A valine on one helix of the target, a bacterial YlxR domain-containing protein, lay in a hydrophobic patch bordered by charged side chains and glycine-bearing loops. A 73-residue minibinder covered this patch with its second and third helices. Every complex described here was modelled, and every binding outcome was predicted from those models rather than measured.

Target sequence: MIKNLKIPVRTCIGCQCKKPKKEMIRIIRTPEGKIEIDKTGKKSGRGAYLCGNVECLDIALRKNNLNRSLKQDIPLQTLDELKKAFLKNIGENN

Starting binder: QPPPPMTRAEAERLYRRYARRLREIGAPEYERVLRKMLRRGYRQGYSFERVRRSLERLVLWALEDAEAARRRQ

The predicted pose of the binder on its target:
């Protein structure tokens, strides 16, 4: 783990590992209340970070860490859409 | 004692196994995600078991997605 190198680091809400922000996927709640993946890292809203693997999102969902981080109960349909978007993001990046 | 990092041979075995499973459930489009997850796990020194568990979740989610698509038809 890189420390004290002035690289932005975030904690994964799934596995609790600390990694450079650029290696992670940001999920946000927009000011309008929509939950989506922030591909640029610059969208306004409350955010949470995850490693780019399915296990980390799965843990975050099962332990309610995503709901807590975004301060919102997430409807089942939105969860399904988020899982699909998460998988698409993994396949498109890197 | 933490388990050792996945070897290249183990990654190749996981790829062949899970690529086949994705095809069998009718979700071959997820092979690209499979490849990316394996590459990341190998680069990050993840154990065989940690990567395997993540790939089991990939197959489960791909199956759910394929089933959901069928219901909309």
């Amino acid at each position: 783990m890189i420390k004290n190198l002035k690289i932005p680091v975030r904690t994964c809400i799934g596995c609790q590992c600390k990694k450079p922000k650029k290696e992670m996927i940001r999920i946000i709640r927009t000011p309008e209340g929509k939950i989506e993946i922030d591909k640029t890292g610059k969208k306004s809203g409350r955010g949470a970070y995850l490693c780019g693997n399915v296990e980390c999102l799965d843990i975050a969902l099962r332990k309610n860490n995503l709901n807590r981080s975004l301060k919102q109960d997430i409807p089942l349909q939105t969860l399904d859409e988020l899982k699909k978007a998460f998988l698409k993001n993994i396949g498109e990046n890197n | 004692q933490p388990p050792p990092p996945m070897t290249r041979a183990e990654a190749e075995r996981l790829y062949r196994r899970y690529a086949r499973r994705l095809r069998e459930i009718g979700a071959p489009e997820y092979e690209r995600v499979l490849r990316k997850m394996l590459r990341r796990g190998y680069r990050q020194g993840y154990s065989f078991e940690r990567v395997r568990r993540s790939l089991e979740r990939l197959v489960l989610w791909a199956l759910e997605d394929a089933e959901a698509a069928r219901r909309r038809q």

That valine, V54, met the binder's M37, R57, L58 and W61, while the target's L87 met Y30, V33 and W61. Around them, binder residues R53, R57, E64 and D65 formed salt bridges with the target's E55, D58, K83 and K84, respectively. Each mutant was made from the best design so far and compared with it, and all replacements were in the binder.

M37V/S54R was a far poorer predicted binder. M37, on helix 2, had rested against the target's N53 and V54, and S54, on helix 3, had hydrogen-bonded to its E55. The mutant could not be placed reliably, so lost packing from the shorter valine and crowding by arginine were only possibilities.

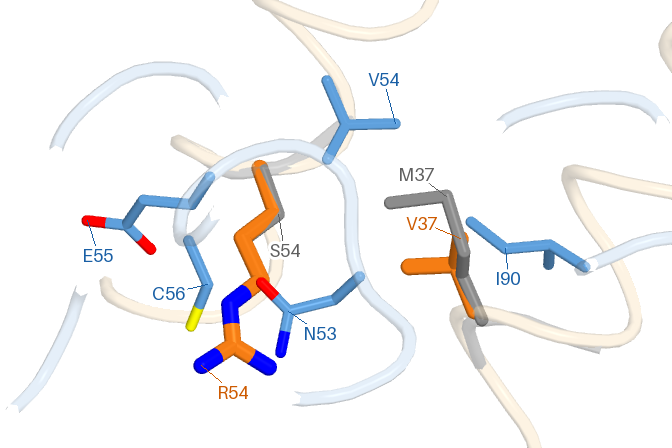
M37V/S54R laid onto the earlier pose near N53, V54 and E55, with old side chains gray, new ones orange and target residues blue. Each close-up shows one of several predicted models, with close polar atoms joined by dashes; the text follows the consensus of the predictions, so the two can differ.

P28G/W61F was predicted to diminish binding greatly and gave no dependable pose. P28 had made no lasting contact, whereas W61 had spanned the target's V54, L57, D58, K83 and L87. A smaller ring probably covered less of that surface, though glycine could also have loosened helix 2.

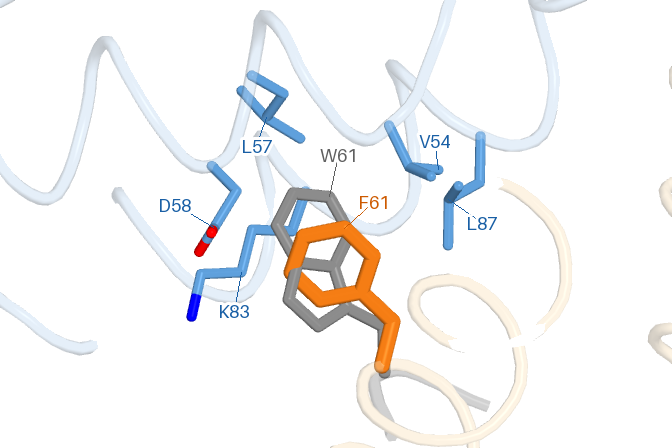
W61F with target residues V54, L57, D58, K83 and L87.

M37Y/E64W also made a much poorer predicted binder, with its placement unresolved. Bulky rings replaced both the flexible methionine beside the target's V54 and the glutamate paired with its K83. Either poor fit or the missing charge could have been responsible.

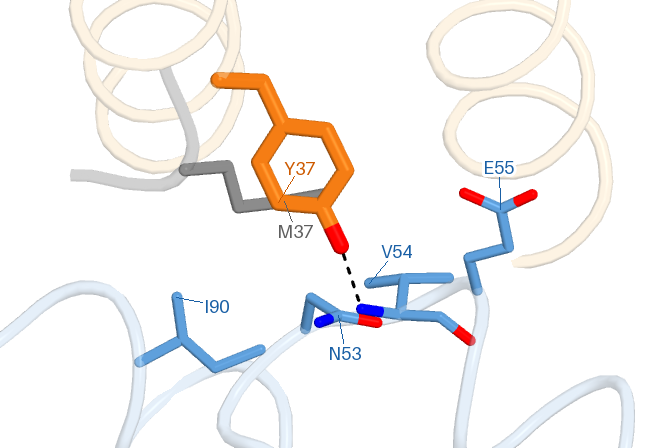
M37Y beside the target's N53, V54, E55 and I90.

R40H/D65N was predicted to diminish binding. R40, on helix 2, had hydrogen-bonded to the target backbone at G52 and N93, and neutral asparagine could not reproduce D65's salt bridge to target K84. Without a trustworthy pose, neither replacement could be singled out.

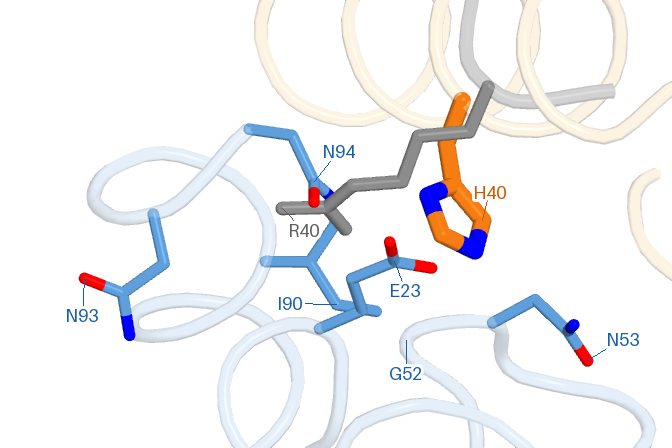
R40H near target residues G52, I90 and N93.

R43Q/R72K left predicted binding about the same and was not kept. R43 had only grazed the target's N94, and R72 had sat near its similarly charged K84. Neither new side chain held a contact, suggesting that these peripheral encounters counted for little.

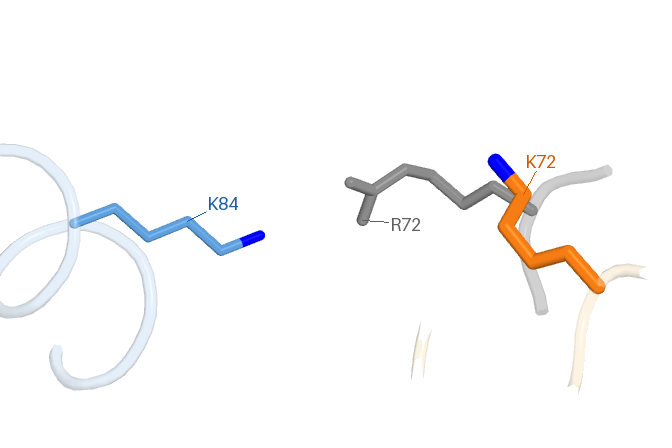
R72K and the target's K84.

With Y30V/S54T, the design became a far poorer predicted binder. Y30, on helix 2, had leaned on the target's L87, which valine may not have reached. Threonine kept the hydroxyl that S54 had offered target E55 but added a possibly awkward methyl. The model was too uncertain to separate these ideas.

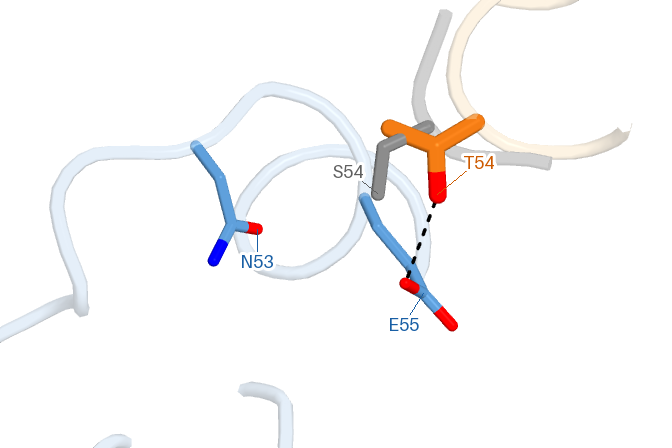
S54T beside the target's N53 and E55.

R50N/W61Y was predicted to diminish binding, again without a settled pose. R50 had merely brushed the target's C15, E55 and C56. The likelier cause was trading the broad indole of W61 for a smaller, more polar ring over the hydrophobic patch.

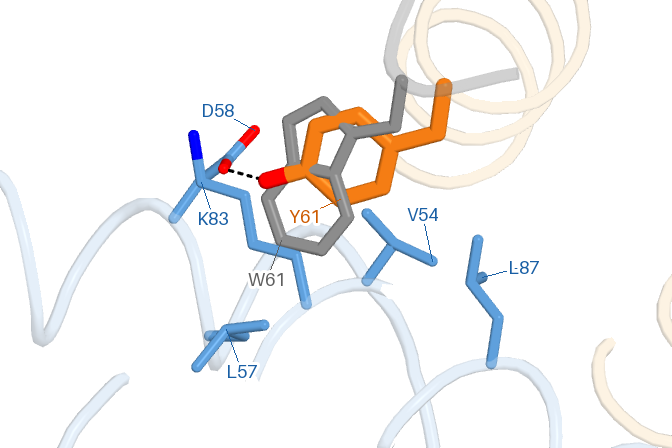
W61Y with the target's V54, L57, K83 and L87.

R57I was a better predicted binder and became the best design so far. The arginine, on helix 3, had paired with the target's D58 but also lay near its positive R62. Isoleucine gave up the salt bridge and packed against target V54, E55 and D58, plausibly fitting better while relieving repulsion. The binder also shifted: Y46 gained a hydrogen bond to target N53 and L58 reached target L87, while R32, V33 and Q44 lost their respective contacts with target G91, I90 and K19.

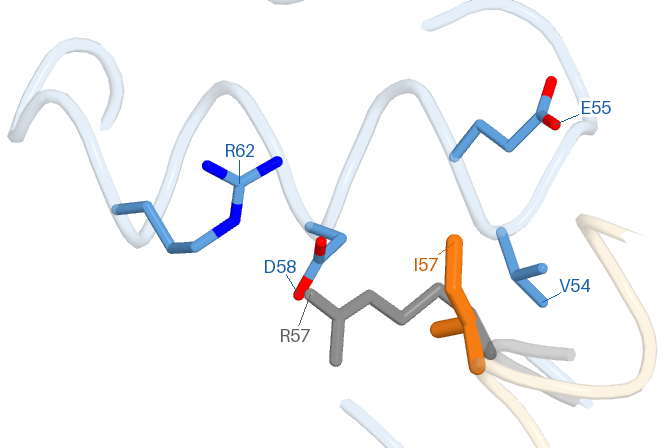
R57I among target residues V54, E55, D58 and R62.

S54A/E64W was predicted to diminish binding sharply, and no reliable complex emerged. S54 had by then only skimmed the target's V54 and E55, but E64 had still paired with its K83. Both mutants containing E64W had now fared badly, which implicated that salt bridge without isolating it.

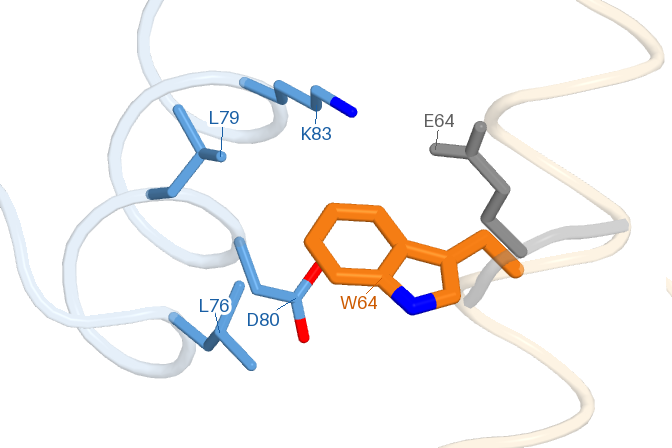
E64W near the target's L76, L79, D80 and K83.

R32Q/R40N was predicted to boost binding, and both replacements were carried forward. Position 32 had no stable contact before or after. N40 kept the hydrogen bond to the target's G52 backbone and added packing against its I90, so a shorter polar side chain may have suited these loops. Binder S54 also replaced Y46 as the hydrogen-bond partner of target N53, and binder R53 packed against target E55.

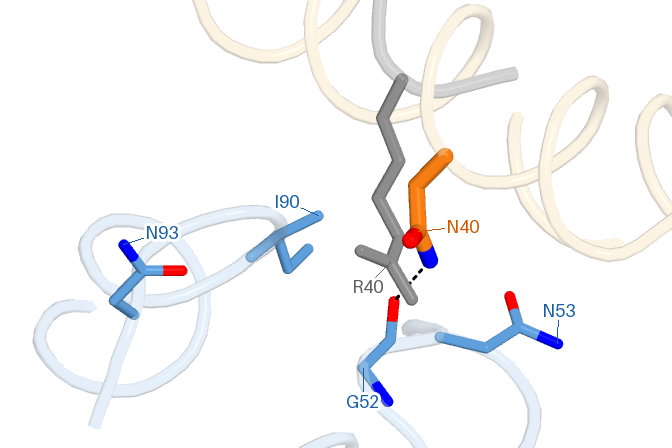
R40N with target residues G52, N53, I90 and N93.

The reversal I57R produced a far poorer predicted binder. Arginine recovered the salt bridge to the target's D58, but returned beside its R62 and lacked the isoleucine's packing. This single replacement reinforced the inference that nonpolar contact was worth more here than an ion pair.

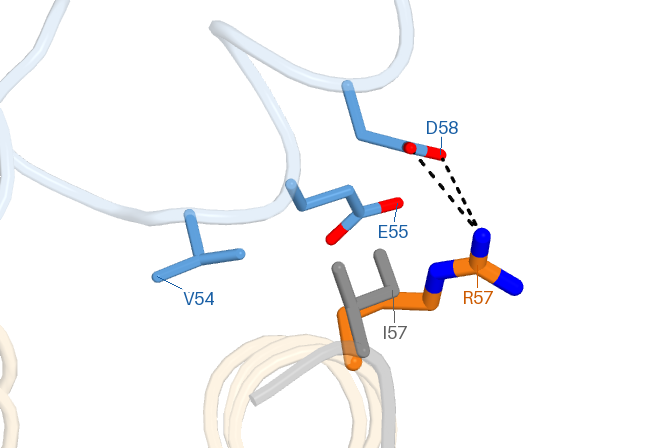
I57R beside the target's V54, E55 and D58.

R50N/R53I was predicted to diminish binding severely. Position 50 stayed marginal, while I53 still lay against the target's E55 but could not pair with its charge. Binder S54 also lost its hydrogen bond to target N53. Packing alone seemed insufficient at position 53, though R50N may have contributed.

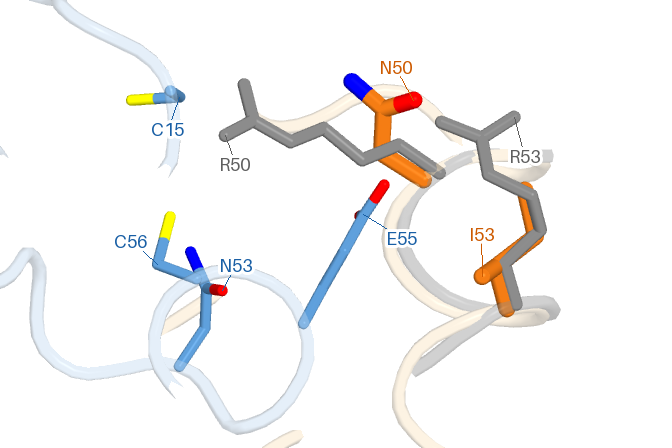
R50N/R53I with target residues C15, N53, E55 and C56.

K36N/Q44R was a poorer predicted binder. K36, on helix 2, had been hydrogen-bonding to the backbone of L87 and K88 near the end of a target helix, where free carbonyls typically welcome a positive donor. The shorter N36 instead touched target G91 and made a backbone hydrogen bond to target N94. R44 added only glancing contacts, apparently too little to compensate.

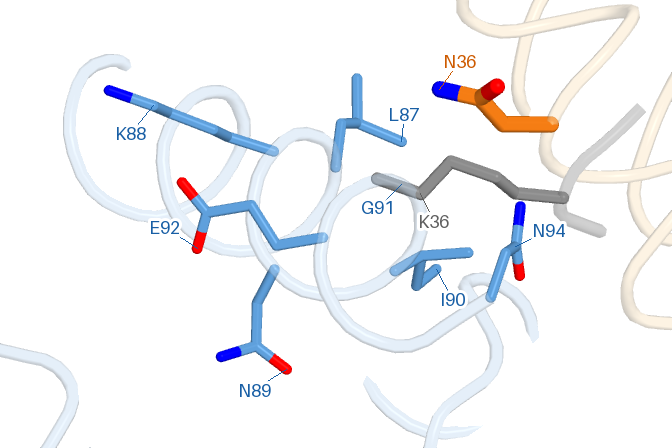
K36N near the target's L87, K88, G91 and N94.

K36R/Q44R was likewise predicted to diminish binding. R36 held the target backbone at L87 but not K88, and R44 just brushed target N93. Binder N40 lost its bond to target G52, while Y46 and S54 lost contacts with target N53. Keeping the charge at position 36 may not have been enough, although both mutants shared Q44R.

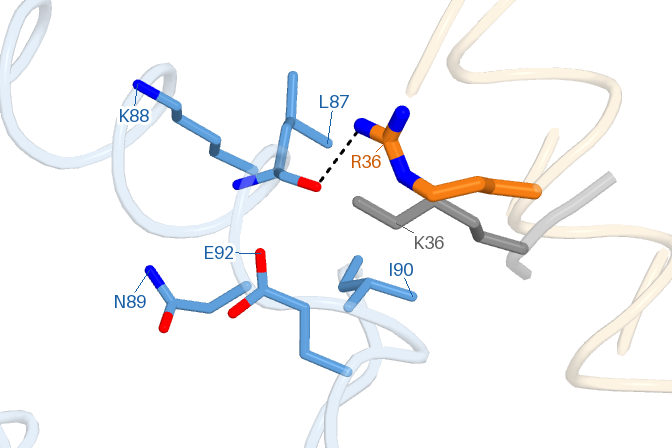
K36R beside target residues L87, K88 and I90.

R53L/W61I gave a much poorer predicted binder. L53 let go of the target's E55, and I61 retained only V54 of the tryptophan's four target partners. Binder D65 paired with target K83 but approached its acidic D80, and helix 2 lost contacts through K36 and N40. Lost charge pairing and reduced coverage probably both mattered.

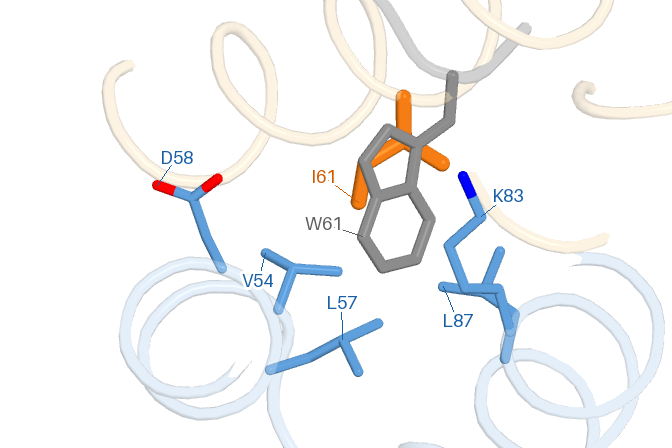
W61I with the target's V54, L57, K83 and L87.

Q44D alone was predicted to diminish binding. Neither side chain held a steady contact from this helix 2 position, so direct interactions did not explain the result. Elsewhere, K36 and N40 lost their hydrogen bonds to the target backbone, suggesting an indirect effect.

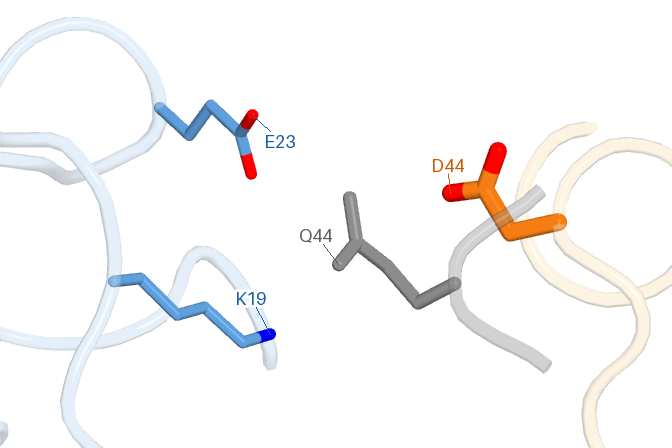
Q44D and target residues K19 and E23.

K36F was a far poorer predicted binder. The ring lay on the target's G91 but could donate no hydrogen bonds to its L87 and K88, and binder N40 lost its hold on target G52 and I90. Hydrophobic bulk appeared to be no substitute for the lysine's amino group.

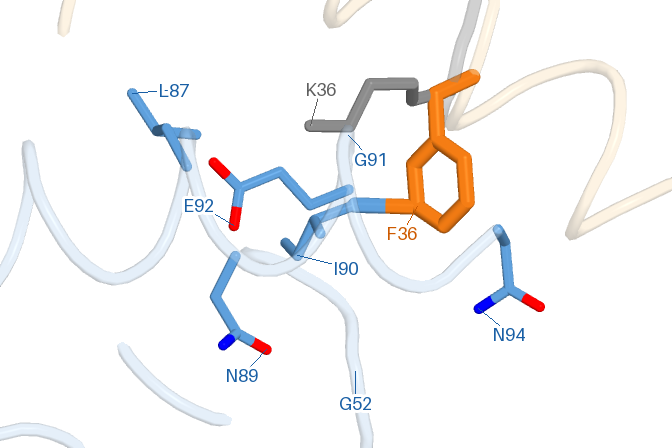
K36F near the target's G52, L87, I90 and G91.

N40V/Y46A made little difference to predicted binding and was set aside. V40 lost the bond to target G52, and A46, in the binder's loop, no longer reached target N53. A new hydrogen bond from K36 to the target's I90 backbone may have offset these losses.

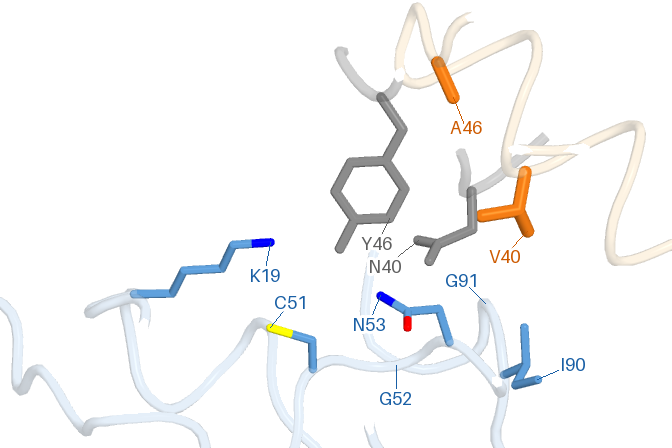
N40V/Y46A with target residues G52, N53, I90 and G91.

N40H/R52E was predicted to boost binding greatly and was adopted. H40 preserved the bond to the target's G52 while its ring covered both I90 and G91, and binder S54 gained a bond to the backbone of target E55. E52, like the arginine before it, made no steady contact, though an indirect contribution remained possible. Histidine had fared worse in R40H/D65N, so the accompanying replacement or the surrounding design probably mattered.

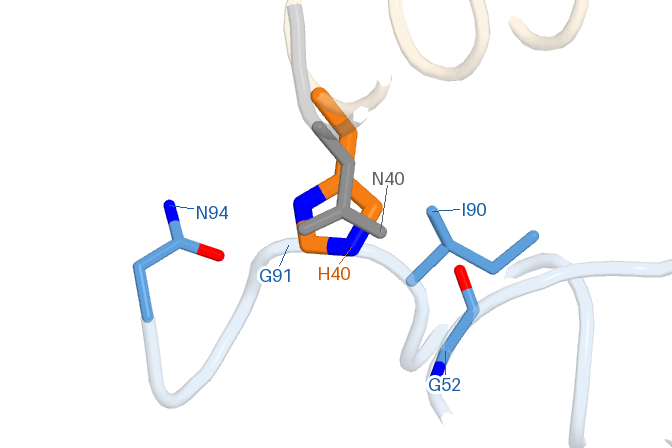
N40H beside the target's G52, I90, G91 and N94.

That mutant was the best overall, carrying R32Q/R40H/R52E/R57I relative to the start. It was a far better predicted binder than the starting design, with a confidently modelled interface.

Final binder: QPPPPMTRAEAERLYRRYARRLREIGAPEYEQVLRKMLRHGYRQGYSFERVERSLEILVLWALEDAEAARRRQ

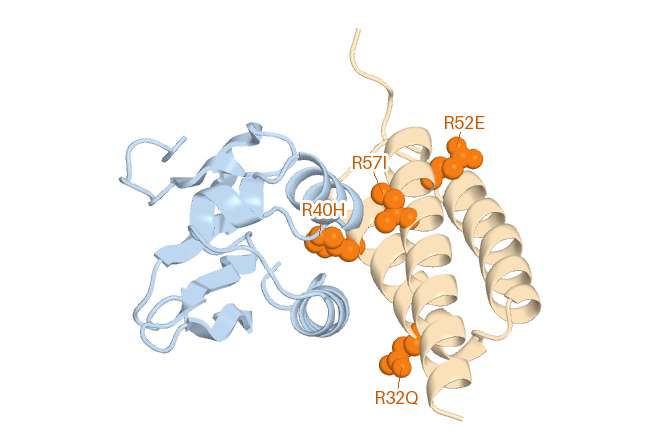
The final complex, with the target pale blue, the binder pale orange and side chains differing from the start as orange spheres.

The predictions favored broad nonpolar coverage of the target's V54 and L87. On the binder, that meant isoleucine rather than arginine at 57, the best-isolated gain, and tryptophan at 61, supported by Y30, V33, M37 and L58. Toward the target's helix end and loops, they favored lysine at 36 to bond with the backbone and a compact residue at 40 that could both bond and pack, with histidine in the best design. At the rim, they favored keeping R53, E64 and D65 opposite the target's E55, K83 and K84, and a small serine at 54, although that evidence came from paired replacements. The changes to avoid, by these models, were shrinking W61, removing those rim charges, and placing phenylalanine at 36 or aspartate at 44.